The starting design is an antibody Fv set against large ribosomal subunit protein uL23 from a Micrarchaeota archaeon, with its VH loops lying across the target's first strand and neighboring helices. Every structure and binding effect described here is computed, and none has been measured.

Target sequence: MIIAILRTEKAMNDLMNNKLYFIVDLRATKPQIKEFVEKNFNVKVESVRTHINMRGEKIAIVKLAKDYNANEILDKITIG

Starting design: VH: QVQLVQSGAEVKKPGASVKVSCKVSGYTNKFNIIHWVRQAPGKGLEWMGGFYPFEDSAIYAQKFQGRVTMTEDTSTDTAYMELSSLRSEDTAVYYCATSNLANVLSGWFDPWGQGTLVTVSS VL: QSVVTQPPSVSAAPGQKVTISCSGSSSNLGDNPFSWYQQLPGTAPKLLIYDNNKRPSGIPDRFSGSKSGTSATLGITGLQTGDEADYYCGTSENVGSLGVFGGGTKLTVL

In silico complex, binder last:
Amino acid sequence: MIIAILRTEKAMNDLMNNKLYFIVDLRATKPQIKEFVEKNFNVKVESVRTHINMRGEKIAIVKLAKDYNANEILDKITIG
Amino acid sequence: QVQLVQSGAEVKKPGASVKVSCKVSGYTNKFNIIHWVRQAPGKGLEWMGGFYPFEDSAIYAQKFQGRVTMTEDTSTDTAYMELSSLRSEDTAVYYCATSNLANVLSGWFDPWGQGTLVTVSS
Amino acid sequence: QSVVTQPPSVSAAPGQKVTISCSGSSSNLGDNPFSWYQQLPGTAPKLLIYDNNKRPSGIPDRFSGSKSGTSATLGITGLQTGDEADYYCGTSENVGSLGVFGGGTKLTVL
Repeated sequence: MIIAILRTEKAMNDLMNNKLYFIVDLRATKPQIKEFVEKNFNVKVESVRTHINMRGEKIAIVKLAKDYNANEILDKITIG
Repeated sequence: QVQLVQSGAEVKKPGASVKVSCKVSGYTNKFNIIHWVRQAPGKGLEWMGGFYPFEDSAIYAQKFQGRVTMTEDTSTDTAYMELSSLRSEDTAVYYCATSNLANVLSGWFDPWGQGTLVTVSS
Repeated sequence: QSVVTQPPSVSAAPGQKVTISCSGSSSNLGDNPFSWYQQLPGTAPKLLIYDNNKRPSGIPDRFSGSKSGTSATLGITGLQTGDEADYYCGTSENVGSLGVFGGGTKLTVL
């Protein structure tokens, strides 16, 4: 489902907008991505946007609900 | 800190299978990805695949597709790589190494296990 | 199959500077960052550089990295005899390979 978290300049700038950027499986749908992220990161997701970039990778932009902090989630992942 | 300790050296005959273990200890989380990389004697590093514990699945290098299986036993925090239909060309040191979901594309394989020599000879 | 190439060997005297190149040979490498690993004889690889030019804690600043297009360079200044090792660059491909390594460069300190 999820292959990697993106840490591009745009992705890092959007952390202040409570968004996480993922590379996902090409067959992944927005509802599947929402459910997967909520379950595995123990968060609530406000919205999911997707697009395919010029490298053919599917990018998911996941906005967390206001009670959750994308920076804190990213820190937990990178620390351990 | 994460530490990786691998099983001991193995000698196998052609056609057999080998299953190498990699015990993960220290501070870990389910978003760590367990990679397997091998190195034939006098040769370079060759990525075999990566196991995603939180998905209970792996991405395999095309060269090994169909011959390799990567798994984890969560009760013991031990990752496994099983390579079947062994040939003499599979003689190599097999390493496990970690990345995580946030740094896998940065080429951040750290730490590495100590390596497991697998010798395939008749 | 390697999609990145390195010179097989380089040498320099103690105290001098050496650079090791890593040249991409596939359009699949895109903008992916490079890493560098040191492998001392008989040991596992050790991460020196990640994300093109960043050092993990404990790696001295005499090790440096840079990227230009699909090519990367490792720089080592103030060479010491303990720097004799094999050095590997690494990156990732767009289409499923999370680990693409160069063939390695043997550094000799004379």

Numbering is sequential along each chain. Binder residues carry VH or VL, and unprefixed residues belong to the target. In CDR-H3, VH L101 lies against I2, A4 and I5 and forms a backbone hydrogen bond with I5, while VH N100 bonds to the I77 backbone. CDR-H2 covers M1 to I3 and F36, and CDR-H1 reaches N40, F41 and the C-terminus.

What happens with VH L101D/A102G?

Result: The design scores far below the parent sequence, with no reliable pose. Both original residues rested on I5. Aspartate probably brings charge into a hydrophobic patch, while glycine removes packing and loosens the loop.

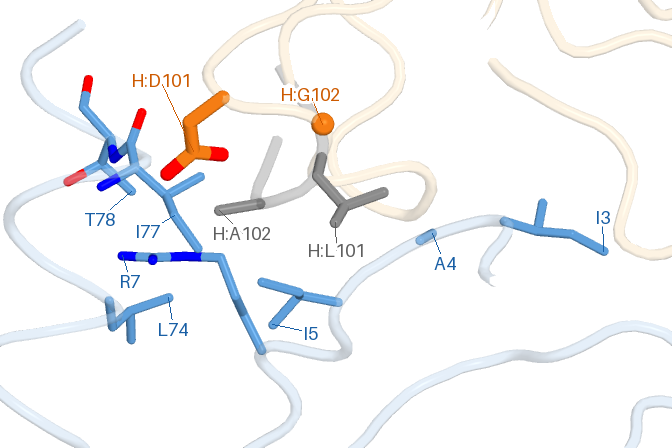
VH L101D/A102G is overlaid on the parent pose near I5 and I77, with old side chains gray, new ones orange and target residues blue. The close-ups each come from a single predicted structure, whose polar contacts are dashed; the discussion ignores those that don't recur across predictions.

How does VH F54M/L101S fare?

Result: The modelled interface deteriorates sharply, and placement becomes uncertain. Serine is probably too small and polar to cover I2, A4 and I5, though losing the VH F54 ring beside F36 may also matter.

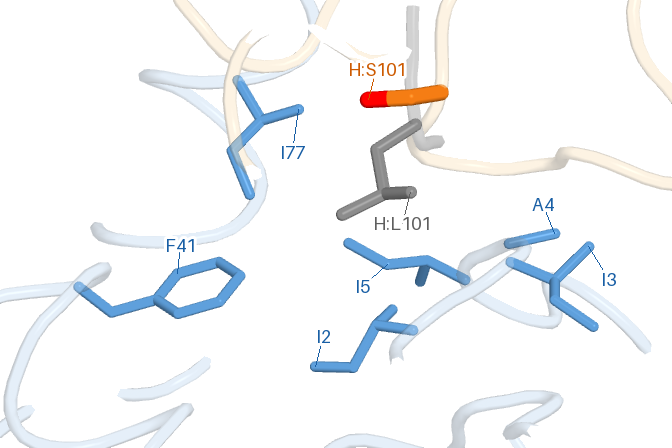
VH L101S is overlaid on the parent pose near I2, A4 and I5.

What about VH Y27G/I59L?

Result: The predicted effect is neutral, and the parent sequence stays. Glycine gives up packing on I79 and G80, and leucine only grazes I3, while VH N29 gains a hydrogen bond to the I77 backbone. The lost contacts appear dispensable or compensated.

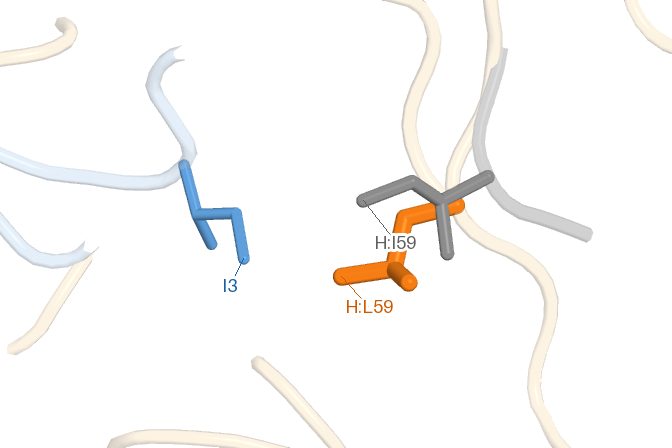
VH I59L is shown beside I3.

Where does VH K30S/F31L/N100S/L105D lead?

Result: It is computed to be strongly unfavorable, leaving no dependable pose. Smaller side chains may fall short of N40, F41 and I77, and a charge replaces the leucine on A4. Their separate effects are unknown.

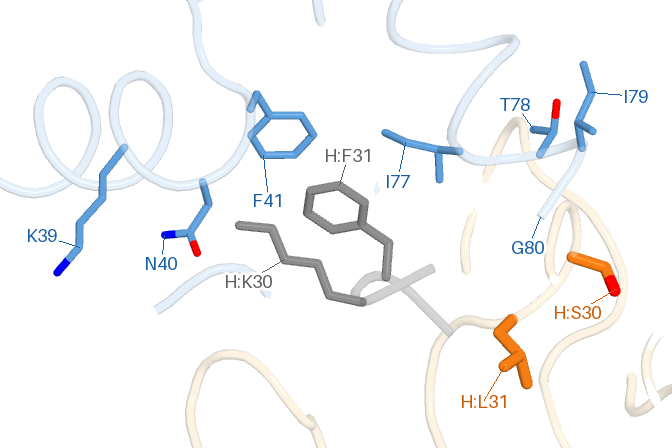
VH K30S/F31L is overlaid on the parent pose near N40, F41 and I77.

What follows from VH Y27F/L101F/L105G with VL N32L?

Result: The predicted effect is strongly negative, and the Fv finds no settled position. A rigid ring may fit poorly beside I5, and glycine leaves no side chain to cover A4. VL N32 had no steady contact to lose.

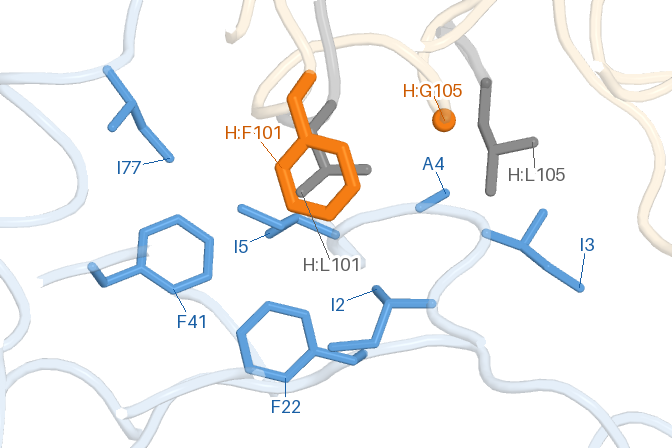
VH L101F/L105G is shown near I2, A4, I5 and F41.

And VH N29R/Y52L/A102G/L105F?

Result: This is predicted to destabilize the complex greatly, with no trustworthy pose. VH Y52 both packed against I3 and hydrogen-bonded to its backbone, which a leucine side chain cannot do. The accompanying changes may contribute.

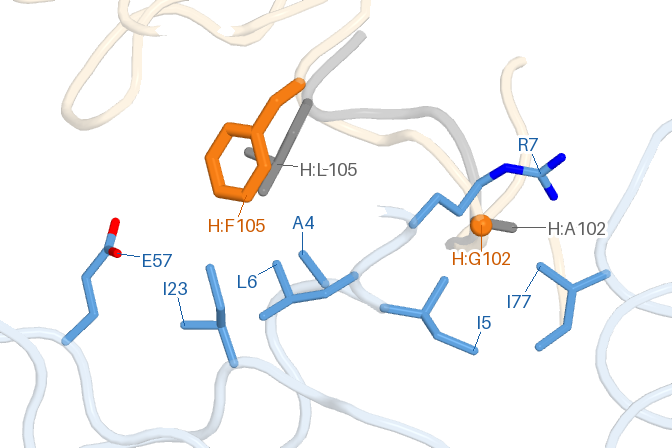
VH A102G/L105F is shown near A4, I5 and L6.

What does VH L101I with VL D31T do?

Result: The modelled interface improves, and this becomes the parent sequence. Isoleucine keeps the backbone bond with I5 and trades I2 and A4 for I77. VL T31 packs against and hydrogen-bonds to R55, where aspartate made no steady contact. Recruiting VL plausibly helps, though neither change is tested alone.

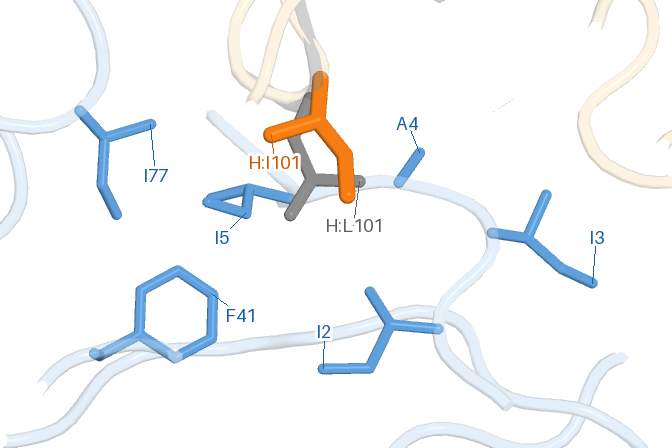
VH L101I is shown among I2, A4, I5 and I77.

How about VH E55L/I101L with VL P33G/D51I?

Result: The design scores above the parent sequence, and all its changes carry forward. The restored VH L101 spreads across I2 to I5 and F41. VL I51 newly packs on R7, presumably along its aliphatic stem, and the VH A102 backbone gains a bond to R7. These gains may outweigh losing the VH E55 bonds to the M1 and I2 backbone. VL G33 makes no steady contact.

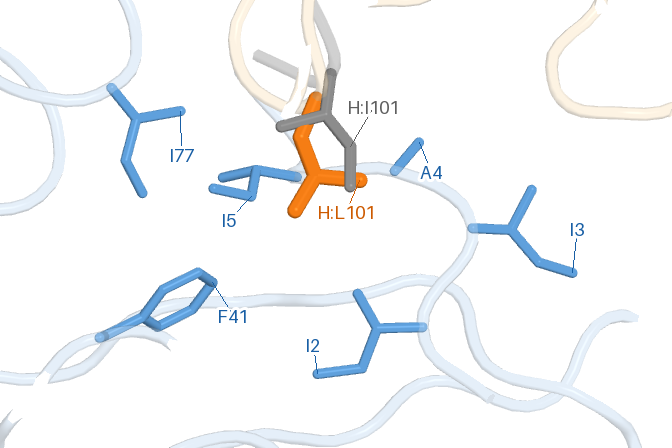
VH I101L is shown among I2 to I5 and F41.

What comes of VH N29S/P53K/F54L with VL N28G?

Result: The combination is computed to be favorable and becomes the parent sequence. VH L54 keeps F36 and adds N40, where VH K30 regains packing. Yet VH S29 and VL G28 lose hydrogen bonds to I77 and R55, VH L101 leaves I2 and I3, and VH K53 has no steady partner. The contacts do not clearly explain the gain.

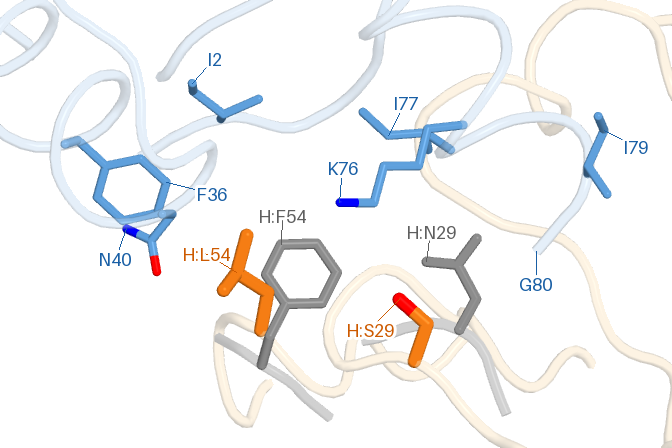
VH N29S/F54L is shown near F36, N40, I77 and G80.

What happens with VH Y27M/S29T/Y52K/I59V?

Result: The design scores far below the parent sequence and cannot be placed reliably. VH S29 and VH I59 only brushed the target, and VH Y27 was removed earlier without a net cost. That points tentatively to losing the VH Y52 ring and hydroxyl at I3.

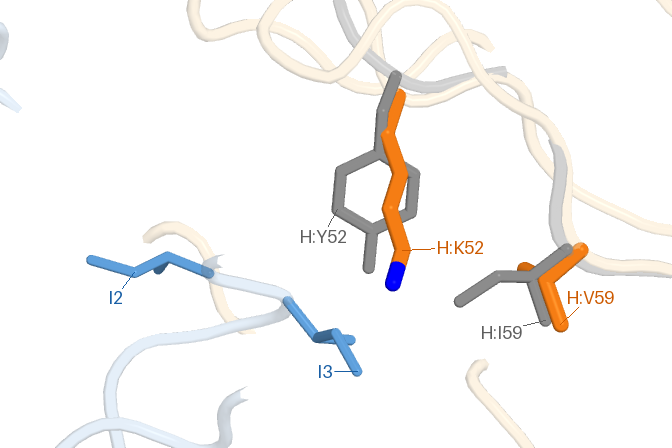
VH Y52K/I59V is overlaid on the parent pose beside I2 and I3.

How does VH K30W/N100L compare?

Result: The predicted effect is strongly negative. Tryptophan still bonds to N40 but loses the packing and backbone bond there. Leucine shifts to T78 and G80, abandoning the I77 hydrogen bond. Added hydrophobic bulk seems a poor substitute for these polar links.

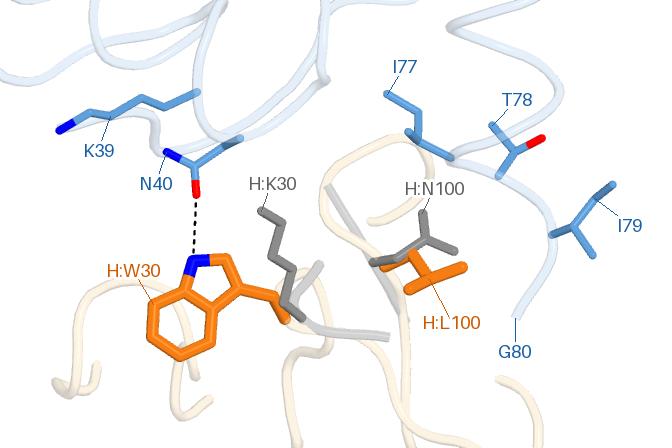
VH K30W/N100L is shown near N40, I77, T78 and G80.

What about VH S29G/L54Y/L55Q/L105Y?

Result: The modelled interface deteriorates greatly. VH Y54 and VH Q55 bond to the I2 backbone, and VH Y105 bonds to E57. However, VH N103 loses its bond to the T78 backbone, VH N100 stops packing on I77, and VL V95 leaves I23. The larger residues may displace neighboring loops, costing more than the new bonds return.

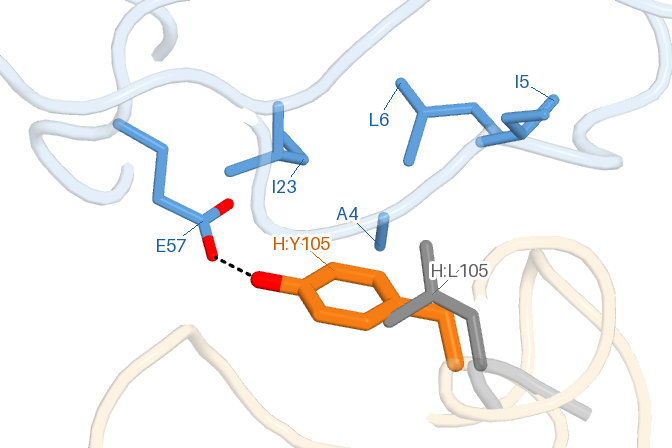
VH L105Y is shown near A4, L6, I23 and E57.

Where does VH L101F/A102L with VL N32D/I51D lead?

Result: It is predicted to destabilize the complex substantially. VL D51 forms a salt bridge with R7, and VH L102 reaches I5 and L74. But VH F101 shifts its packing from I5 to I2 and I3, VL D32 loses the asparagine's bonds to the R7 and T8 backbone, and VH N100 loses its I77 bond. The salt bridge apparently cannot offset this rearrangement.

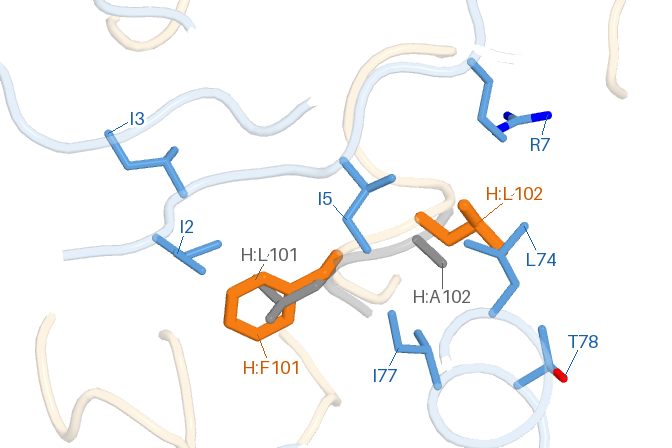
VH L101F/A102L is shown near I3, I5, R7 and L74.

And VH Y52R/L54P/A102S with VL E93I?

Result: The design falls far below the parent sequence in score, without a credible pose. The tyrosine at I3 is gone again, proline may distort CDR-H2, and serine puts a hydroxyl where alanine met I77 and T78. VL E93 only skimmed R55.

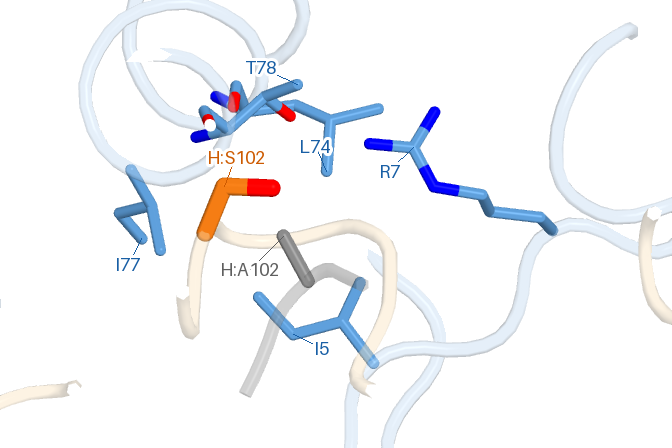
VH A102S is overlaid on the parent pose near R7, I77 and T78.

What does VH L105F/W108S do?

Result: The pair is computed to be highly unfavorable. Phenylalanine retains the leucine's contacts with A4, L6 and I23, but serine loses the tryptophan's packing on T78, and the VH N103 bond to T78 disappears. Weaker support at this helix is a plausible cause.

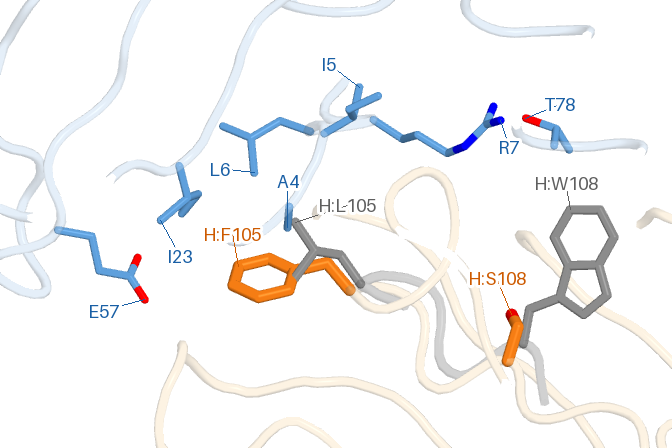
VH L105F/W108S is shown near A4, L6, I23 and T78.

How does VH L54R/N103Q fare?

Result: The predicted effect is severely negative, and the pose becomes uncertain. Arginine places charge beside F36, while the longer glutamine may misalign the amide that bonded to the T78 backbone.

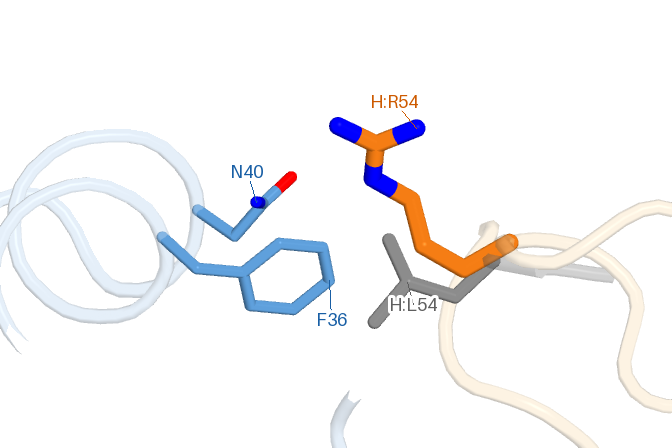
VH L54R is overlaid on the parent pose beside F36 and N40.

What follows from VH L101E/L105F?

Result: The modelled interface deteriorates drastically, with no reliable placement. An earlier design with VH F105 kept a pose, so suspicion falls on the glutamate, whose charge probably suits the surface of I5 poorly.

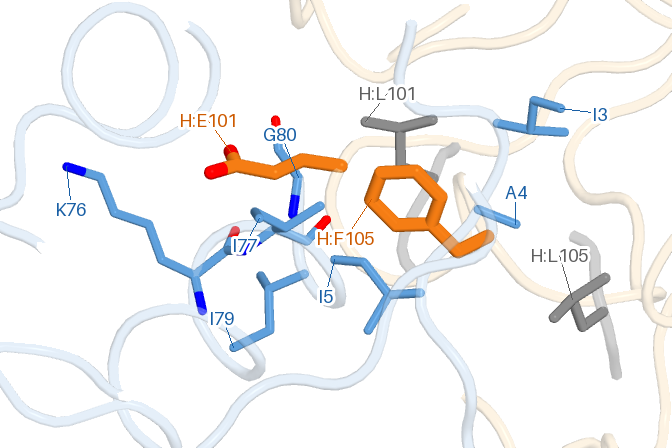
VH L101E/L105F is overlaid on the parent pose near A4, I5 and I77.

What about VH N100V/L105I?

Result: It scores far below the parent sequence. Valine touches T78 but loses the I77 bond, and isoleucine trades I23 for R7. The VH L101 bond with I5 and the VH N103 bond to T78 also vanish, suggesting that these beta-branched residues shift CDR-H3.

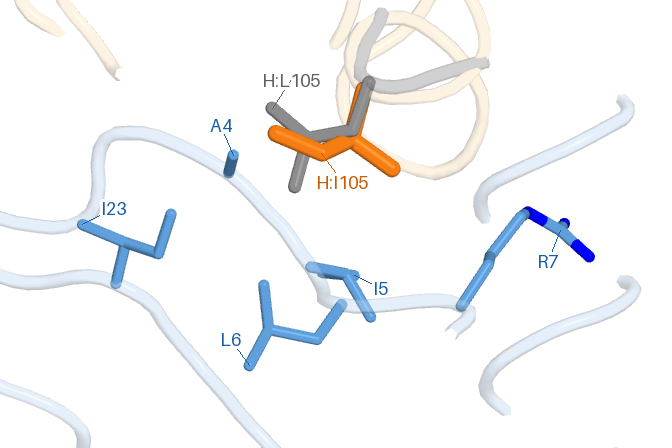
VH L105I is shown near A4, L6, R7 and I23.

The best design overall carries VH N29S/P53K/F54L/E55L and VL N28G/D31T/P33G/D51I. It scores far above the starting design, and its interface is predicted with confidence.

Final design: VH: QVQLVQSGAEVKKPGASVKVSCKVSGYTSKFNIIHWVRQAPGKGLEWMGGFYKLLDSAIYAQKFQGRVTMTEDTSTDTAYMELSSLRSEDTAVYYCATSNLANVLSGWFDPWGQGTLVTVSS VL: QSVVTQPPSVSAAPGQKVTISCSGSSSGLGTNGFSWYQQLPGTAPKLLIYINNKRPSGIPDRFSGSKSGTSATLGITGLQTGDEADYYCGTSENVGSLGVFGGGTKLTVL

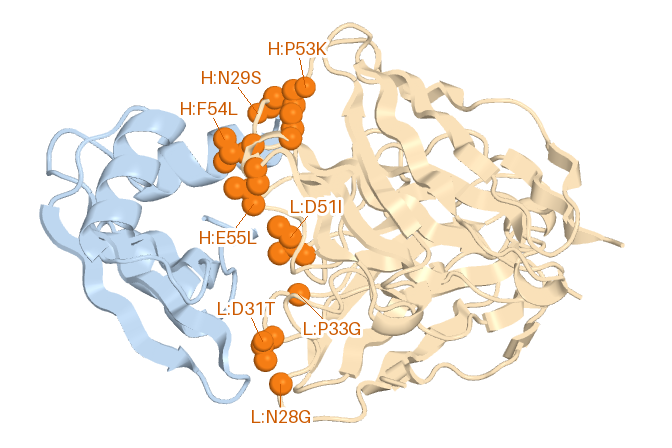
The whole final complex shows the target in pale blue, the binder in pale orange and side chains that differ from the start as orange spheres.

What, then, does this target want? Because changes came in groups, individual preferences remain inferences. The predictions favor a CDR-H3 that pairs aliphatic packing with backbone hydrogen bonds: leucine or isoleucine at VH 101 against I5, a small alanine at VH 102, and leucine at VH 105 over A4, L6 and I23. Asparagines at VH 100 and VH 103 bond to the I77 and T78 backbone, supported by VH W108.

Around that loop, they favor VH Y52 at I3, VH K30 at N40, VH F31 against F41 and I77, and leucine at VH 54 on F36. VL extends the interface, with VL N32 and VL I51 at R7 and VL V95 against I3 and I23.

The predictions argue against charged, small polar or aromatic residues at VH 101, and against replacing VH Y52, VH N100 or VH L105. They also disfavor gaining a new hydrogen bond or salt bridge at the expense of the existing links to the target's backbone.